# Nanobody mutations against an Imm40 family immunity protein

This site on an Imm40 family immunity protein from Gammaproteobacteria poses a mixed chemical problem. Aliphatic and aromatic side chains lie among charged groups and exposed backbone, so a binder has to cover greasy surface without leaving buried polar atoms unpaired.

Target sequence: MNIPEELKGKEITLGHLHLSEIAWRKIDALKLVGHLQSKGDFILGGDVLKKEVDGYRPNYDSWYLNQEDGDATQSAERARNYINKYPEGDYAFVFVVA

Starting nanobody: EVQLVESGGGLVQPGGSLRLSCAASGFIFRAVKLYWVRQAPGKGLEWVATITSALSYPYYVDSVKGRFTISRDNAKKSLYLQMNSLRAEDTAVYYCARFFPESPNGEEGSLDIDYRGQGTLVTVSS

Predicted structure:
């Protein structure tokens, strides 16, 4: 997944968990959803992390699809709806893209 | 159609080990959070372990931490539970399961498991 220029430097790395995935805070995650939508990418779902004393950690929350339903626009709307249920600040998101 | 088929159960002495497997089909395996749950004789379902979709991050009930390891192989569409240092209280039918997404506002998603397999019996006895 190519990182759009406006998001460079906003990445949250997960090296403290020995993971190579990149997480995004809410405002940046919503921008990434828009970018993925504009490219026609289908967002299958993602995981939620919460900021703790020693870094971001998975908080057990995720959204996912039982099957690929709809198109890229609908997948982006589902992702936005889920992300928008969280307050700004202490949460970050990792995406699964088809 | 969604299928989850558990295997690897059996009779084992206390302190022994077993490896459970779950073969999955009929859904996008890599995109779902997966669970092991168990049901001891005469009791309700108990959550044992979860593995997330994007991060493959494991989470365990306290009683099995340090003894059990959940893992997944997305290429083989398979979920695993390595059980070490088994105890009599681990005796149960073990199910692999998947879940509807939980919703913070309660409109969609459910805590109820939408699919589970037929289960595999683990008996820990002298």

Every structure and outcome here reflects a computed view of the interface, and none is measured. Numbering runs sequentially along each chain and follows no antibody scheme. Mutations are always in the binder, and each candidate is built on and compared with the best design so far.

## S53K and P101W

S53 in CDR2 hydrogen-bonds to target D47, and P101 in CDR3 rests against target Y64. What the pair does, basically, is reduce predicted binding. No reliable pose emerges. Either larger side chain might crowd the interface, and neither is kept.

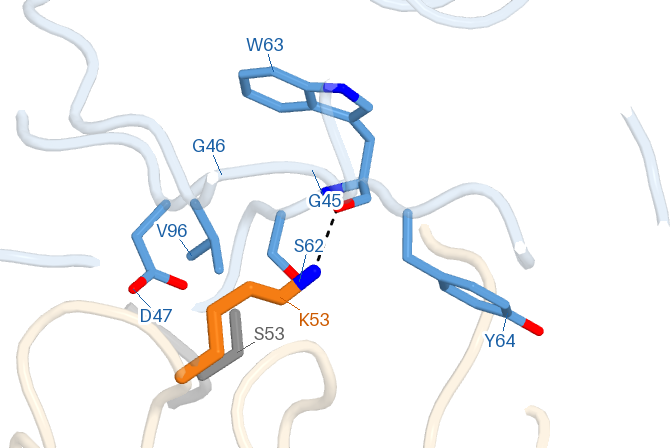
S53K near target D47, W63 and Y64, with the old side chain gray, the new one orange and target residues blue. These views use one predicted model apiece and draw its polar contacts as dashes; the text follows the consensus of the predictions, so the two can differ.

## A31L and S53R

A31 in CDR1 touches target L44, while S53 bonds to target D47. The predicted verdict is a loss. The binder cannot be placed with confidence. A second setback involving a long cation at 53 suggests limited room, although A31L could also be responsible.

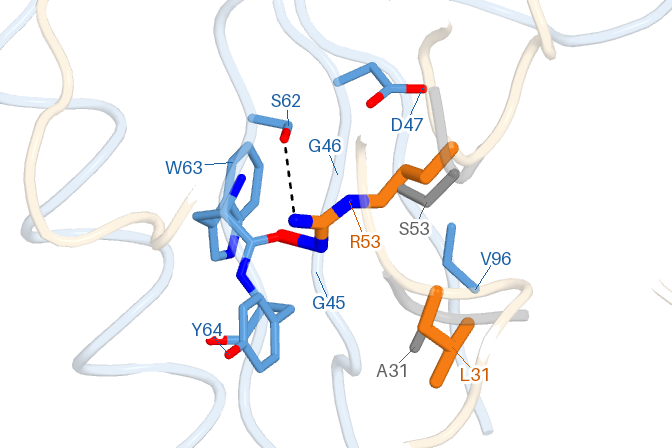
S53R and A31L, with target D47, Y64 and V96.

## A54W and L55W

Both CDR2 residues bond to target D47 through their backbones and touch target V94, and L55 also meets target L19, E21, L49 and P58. Following these mutations, modelled binding is reduced. The pose is uncertain, and two indole rings may be more than this surface can accommodate.

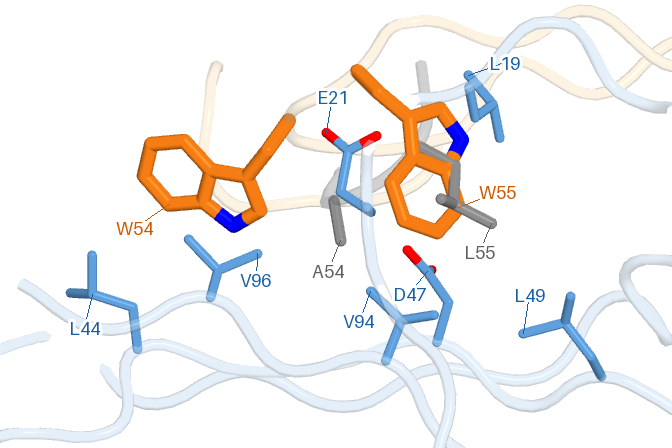
A54W and L55W among target L19, D47, L49 and V94.

## I28N and A54N

I28 in CDR1 lies against target L44, Q67 and E68, and A54 against target D47 and V94. After the two mutations, predicted affinity is lower. There is no dependable structure to inspect, but polar amides may be costly to bury here. The starting design remains the best so far.

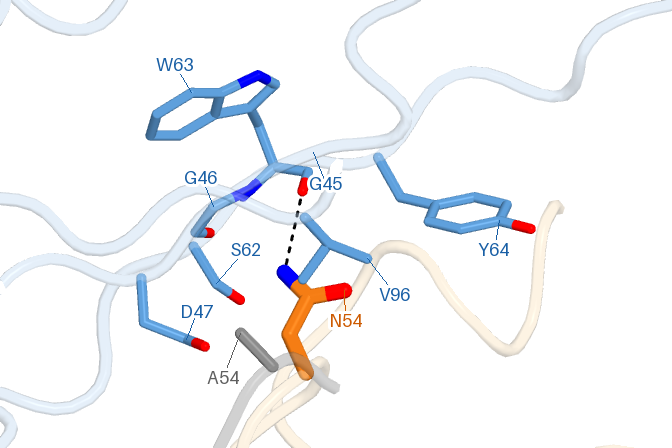
A54N with target G45, G46, D47 and V96.

## Y59R

Y59 in CDR2 leans on target Y60. Under Y59R, predicted affinity goes up sharply, and the mutation is carried forward. Arginine keeps the Y60 contact. Elsewhere, binder R30 reaches target V96 and binder Y57 gains target L19 and Y60, while binder P104 leaves target K85. Arginine may let the loops settle better, and its charge may suit a site containing acidic residues, though it forms no modelled salt bridge.

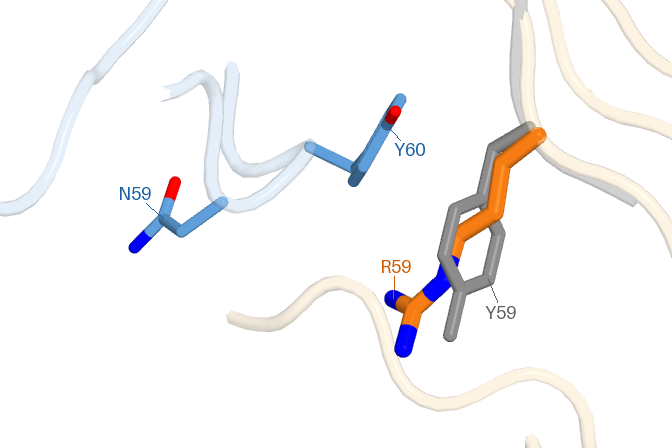
Y59R beside target N59 and Y60.

## P58I and P101L

The backbone of P58 in CDR2 bonds to target Y60. P101 pairs with the backbone of target Y64 and touches target Y64 and N66. Replacing both prolines greatly reduces predicted binding. No trustworthy pose remains, perhaps because their rings help hold the loops in shape. Both prolines stay.

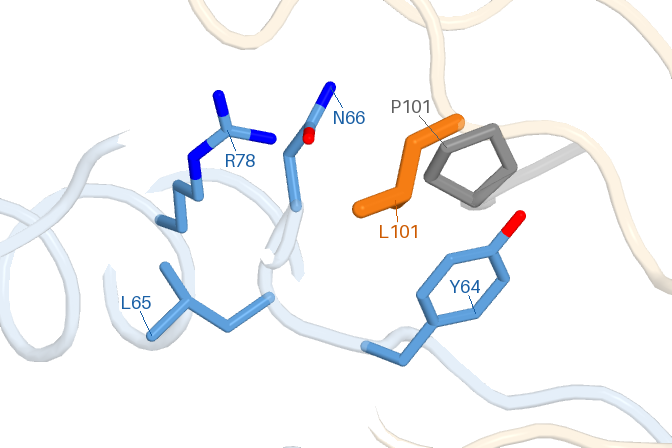
P101L near target Y64, N66 and R78.

## A54G and R59Y

A54 fits against target D47 and V94, and R59 against target Y60. The computed verdict is a large loss, with no settled pose. Undoing the favorable arginine could account for this, so the cost of removing alanine's methyl group is unknown.

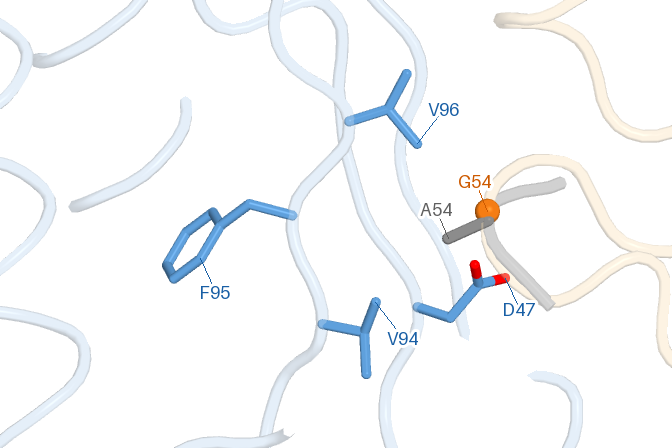
A54G beside target D47, V94 and V96.

## V32Q and F99P

V32 in CDR1 touches target Y64, and F99 in CDR3 bonds to it through the binder backbone. Following these mutations, predicted binding is essentially unaltered. Glutamine and proline preserve those contacts, although binder R98 loses a hydrogen bond to target N66. The ring at 99 appears dispensable, but neither mutation is retained.

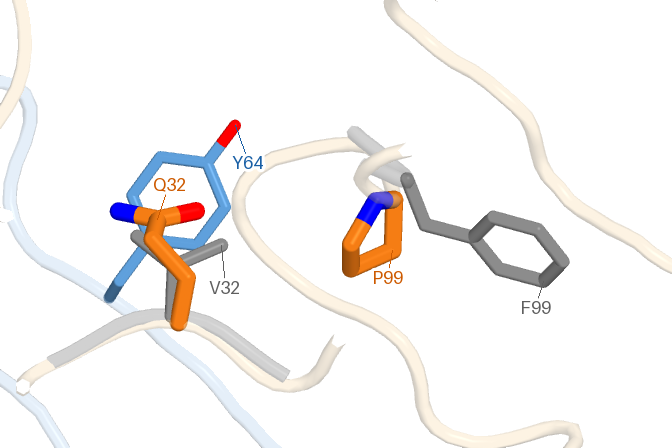
V32Q and F99P around target Y64.

## S53A and P104I

S53 bonds to target D47 through both side chain and backbone, while P104 in CDR3 only grazes target D61. After these mutations, expected affinity is higher, and both join R59 in the best design so far.

A53 keeps the backbone bond, binder T52 loses its packing against target D47, and I104 settles against target K85 and Y86. New nonpolar contact with the lysine's carbon chain and the tyrosine ring plausibly outweighs the lost hydroxyl, but the two mutations' effects cannot be separated.

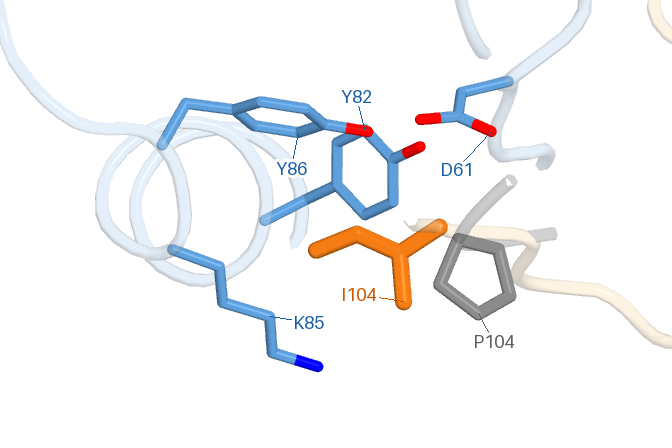
P104I with target D61, Y82, K85 and Y86.

## T52K

T52 in CDR2 hydrogen-bonds to target D47 and touches target Y60. Under T52K, modelled affinity goes down steeply. Lysine lies along target D47 and bonds to the backbones of target V48, N59 and D61, but binder L55 loses target L14, and binder Y57 loses target L19 and Y60. The new bonds apparently fail to repay the disturbed packing and the loss of threonine's bond.

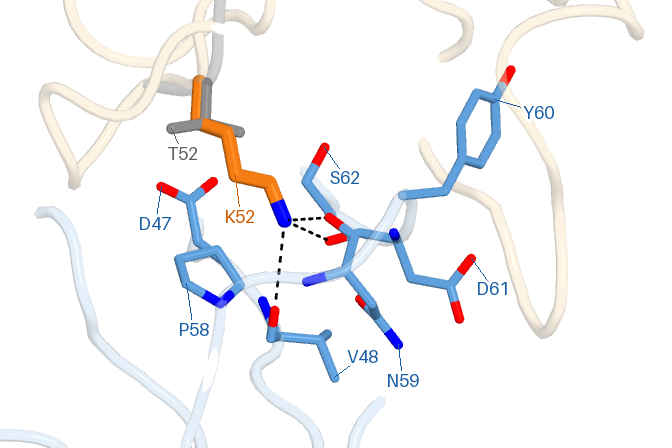
T52K among target D47, V48, N59 and D61.

## F100L and E102D

In CDR3, F100 brushes target Y64, while E102 touches target Y82 and forms a salt bridge with target K85. The pair leaves predicted binding about as it was and is not kept. Leucine remains marginal, and aspartate preserves both contacts while adding a bridge to target R78. Either acid seems adequate beside this basic patch.

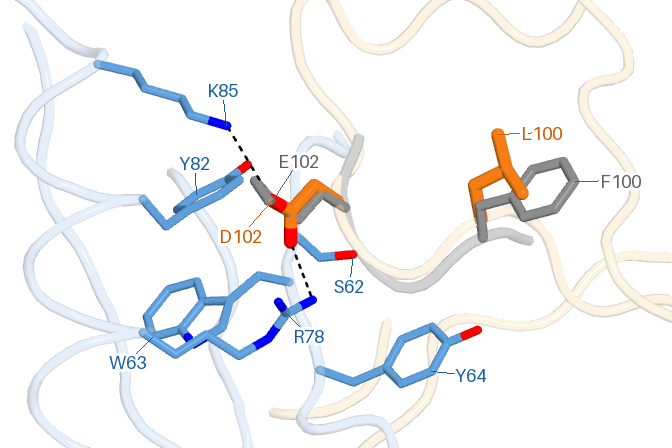
F100L and E102D with target Y64, R78, Y82 and K85.

## R59Y

R59, which rests on target Y60, now changes alone. The predicted verdict is a large loss. Tyrosine still touches Y60, so the contacts do not explain the difference. The preference for arginine nevertheless holds in both directions and in two sequence backgrounds.

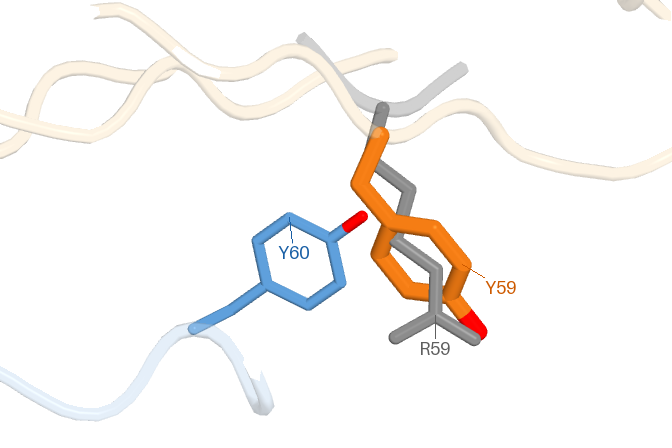
R59Y next to target Y60.

## R98Y

R98 in CDR3 lies against target Y64 and hydrogen-bonds to it. Following R98Y, computed binding is reduced. Tyrosine keeps only the packing. Binder F100 gains target N66, but binder P101 loses its backbone pairing with Y64, and binder E102 its bridge to target K85. This suggests a disturbance spreading along the loop.

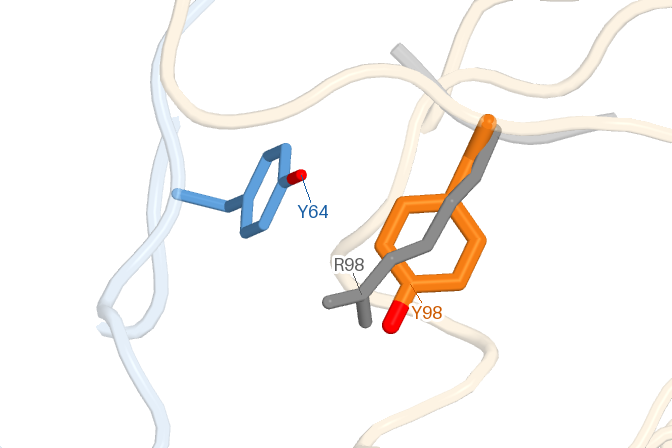
R98Y beside target Y64.

## R98T

The same arginine, with its contacts to target Y64, becomes a short polar residue. After R98T, predicted affinity is lower. Threonine makes no lasting target contact. Backbone bonding to Y64 shifts from binder F99 and P101 to F100, binder E102 gains target W63, and binder R30 loses target V96. Both replacements break the P101 pairing, so R98, which stays, may help organize CDR3.

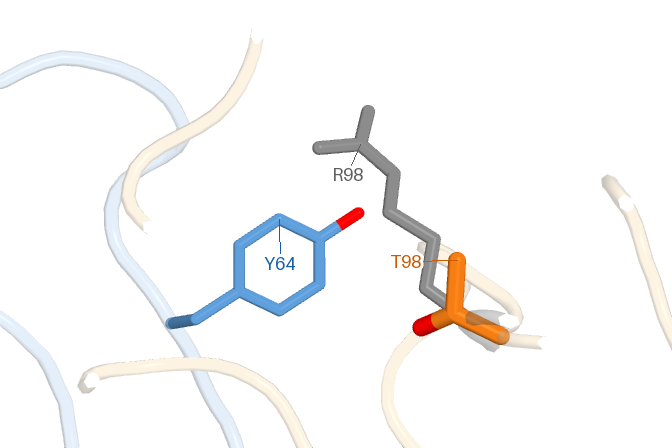
R98T beside target Y64.

## G26P and E102L

G26 in CDR1 has no stable target contact, whereas E102 touches target Y82 and pairs with target K85. Under these mutations, expected affinity goes down sharply. P26 also lacks a steady contact, and L102 keeps Y82 but cannot form the salt bridge. The missing charge is a likely cause, though proline could also strain CDR1.

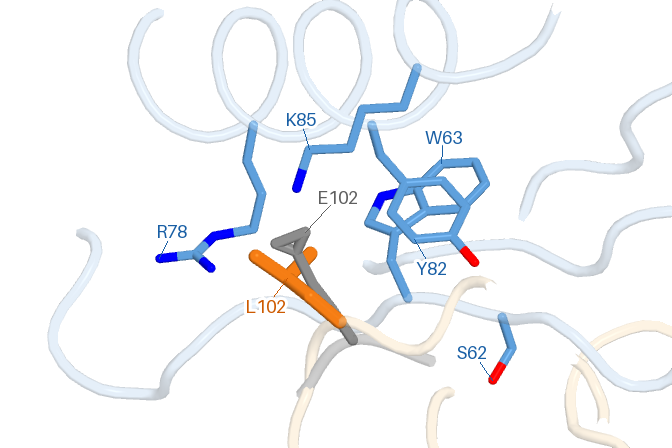
E102L near target R78, Y82 and K85.

## R59I and P101Y

R59 contacts target Y60, and P101 sits against target Y64, bonded backbone to backbone. What this pair does is greatly reduce predicted binding. No convincing pose results. Losing arginine probably contributes, as it does with tyrosine at 59, and a bulky ring at 101 may add to the cost.

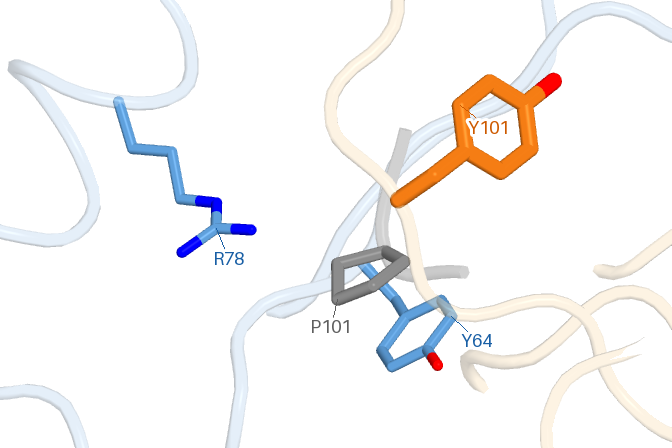
P101Y laid onto the earlier design's pose, with target Y64 and R78.

## F99G and G106V

These CDR3 residues bond through their backbones, F99 to target Y64 and G106 to target D61. The predicted verdict is a gain, and both mutations are carried forward. The two bonds persist, binder I28 gains target E68, and binder R98 loses its contacts with Y64, which therefore seem dispensable. The contacts offer no clear explanation. Moving a flexible glycine within the loop may improve its fit, but neither mutation can be credited alone.

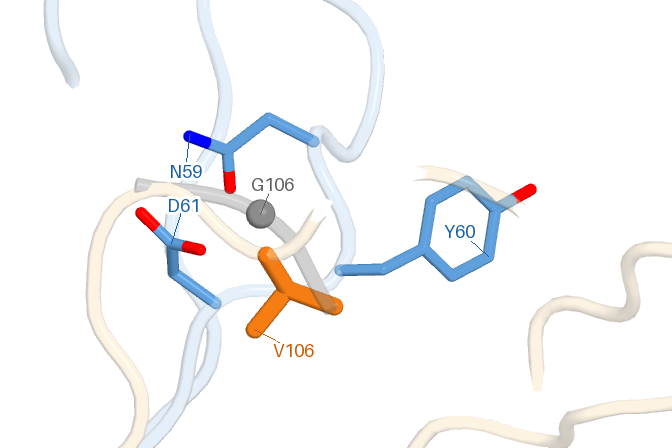
G106V near target N59, Y60 and D61.

## L55K and Y57D

In CDR2, L55 nestles among target L14, L19, E21, L49 and V94. Y57 covers target L17, L19, P58 and Y60 and hydrogen-bonds to target R57. Following these mutations, modelled binding is greatly reduced. The binder has no reliable placement, probably because charged groups are poor partners for this largely hydrophobic patch.

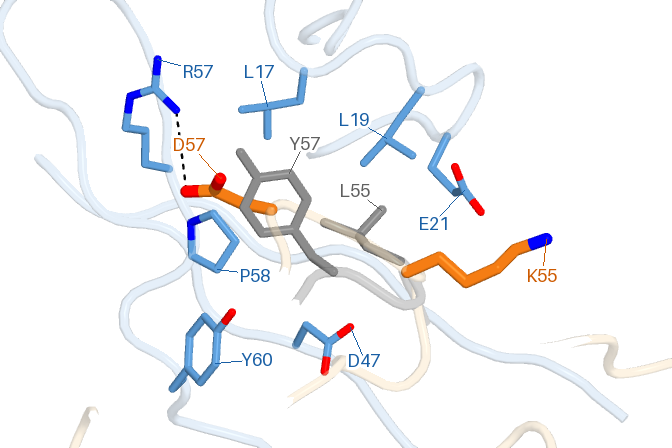
L55K and Y57D with target L17, L19, E21, R57 and Y60.

## A54L

A54 touches target D47 and V94, and its backbone bonds to D47. After A54L, predicted affinity is lower. Leucine keeps that bond and V94 while reaching target E21. However, binder T52 loses its bond to D47, and binder L55 and Y57 lose target L14 and L19, respectively. The extra bulk seems to displace CDR2, and alanine stays.

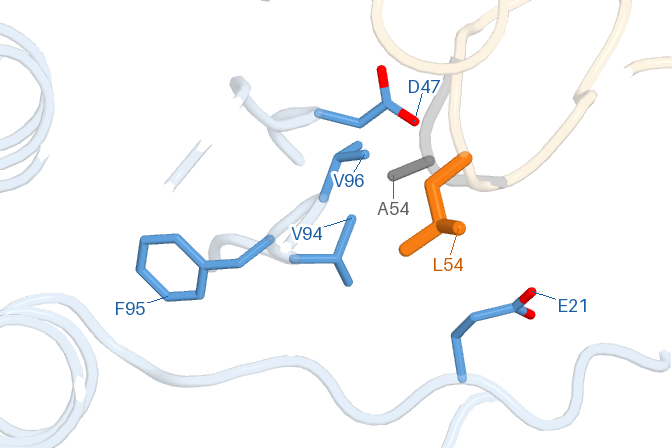
A54L among target E21, D47 and V94.

## The design with S53A, Y59R, F99G, P104I and G106V

The best design overall carries these five mutations. Its predicted binding is far better than that of the start, and its interface is modelled with confidence.

Final sequence: EVQLVESGGGLVQPGGSLRLSCAASGFIFRAVKLYWVRQAPGKGLEWVATITAALSYPRYVDSVKGRFTISRDNAKKSLYLQMNSLRAEDTAVYYCARGFPESINVEEGSLDIDYRGQGTLVTVSS

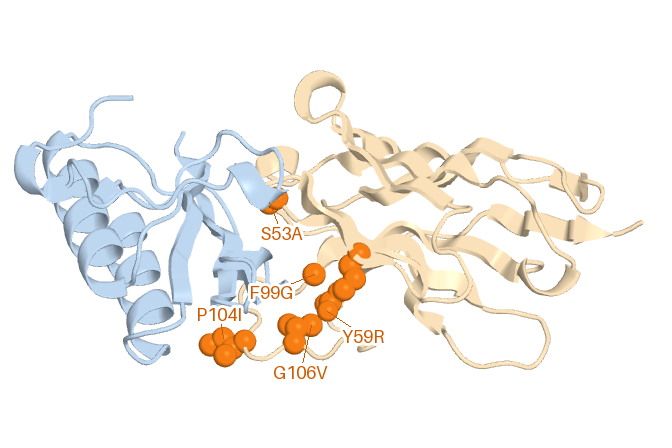
The whole final complex, with the target pale blue, the binder pale orange and side chains that differ from the start as orange spheres.

## What this target wants from a binder

The predictions favor a compact CDR2 around target D47, with threonine's hydroxyl at 52 and small residues presenting their backbones at 53 and 54. Binder L55 and Y57 supply aliphatic and aromatic cover for the target's leucine-rich patch. Arginine at 59, against target Y60, is the best-supported single preference.

In CDR3, the favored arrangement keeps R98, pairs P101 with the backbone of target Y64, and places an acid at 102 near target R78 and K85. Hydrophobic I104 against target Y82, K85 and Y86 also belongs to it, as do binder G99 and V106. Apart from R98, these CDR3 preferences rest on paired mutations.

The predictions argue against lysine at 52, bulk at 54, and replacing either R59 or R98. With less certainty, they also disfavor long cations at 53, charges at 55 and 57, larger residues in place of the prolines at 58 and 101, and a nonpolar residue at 102.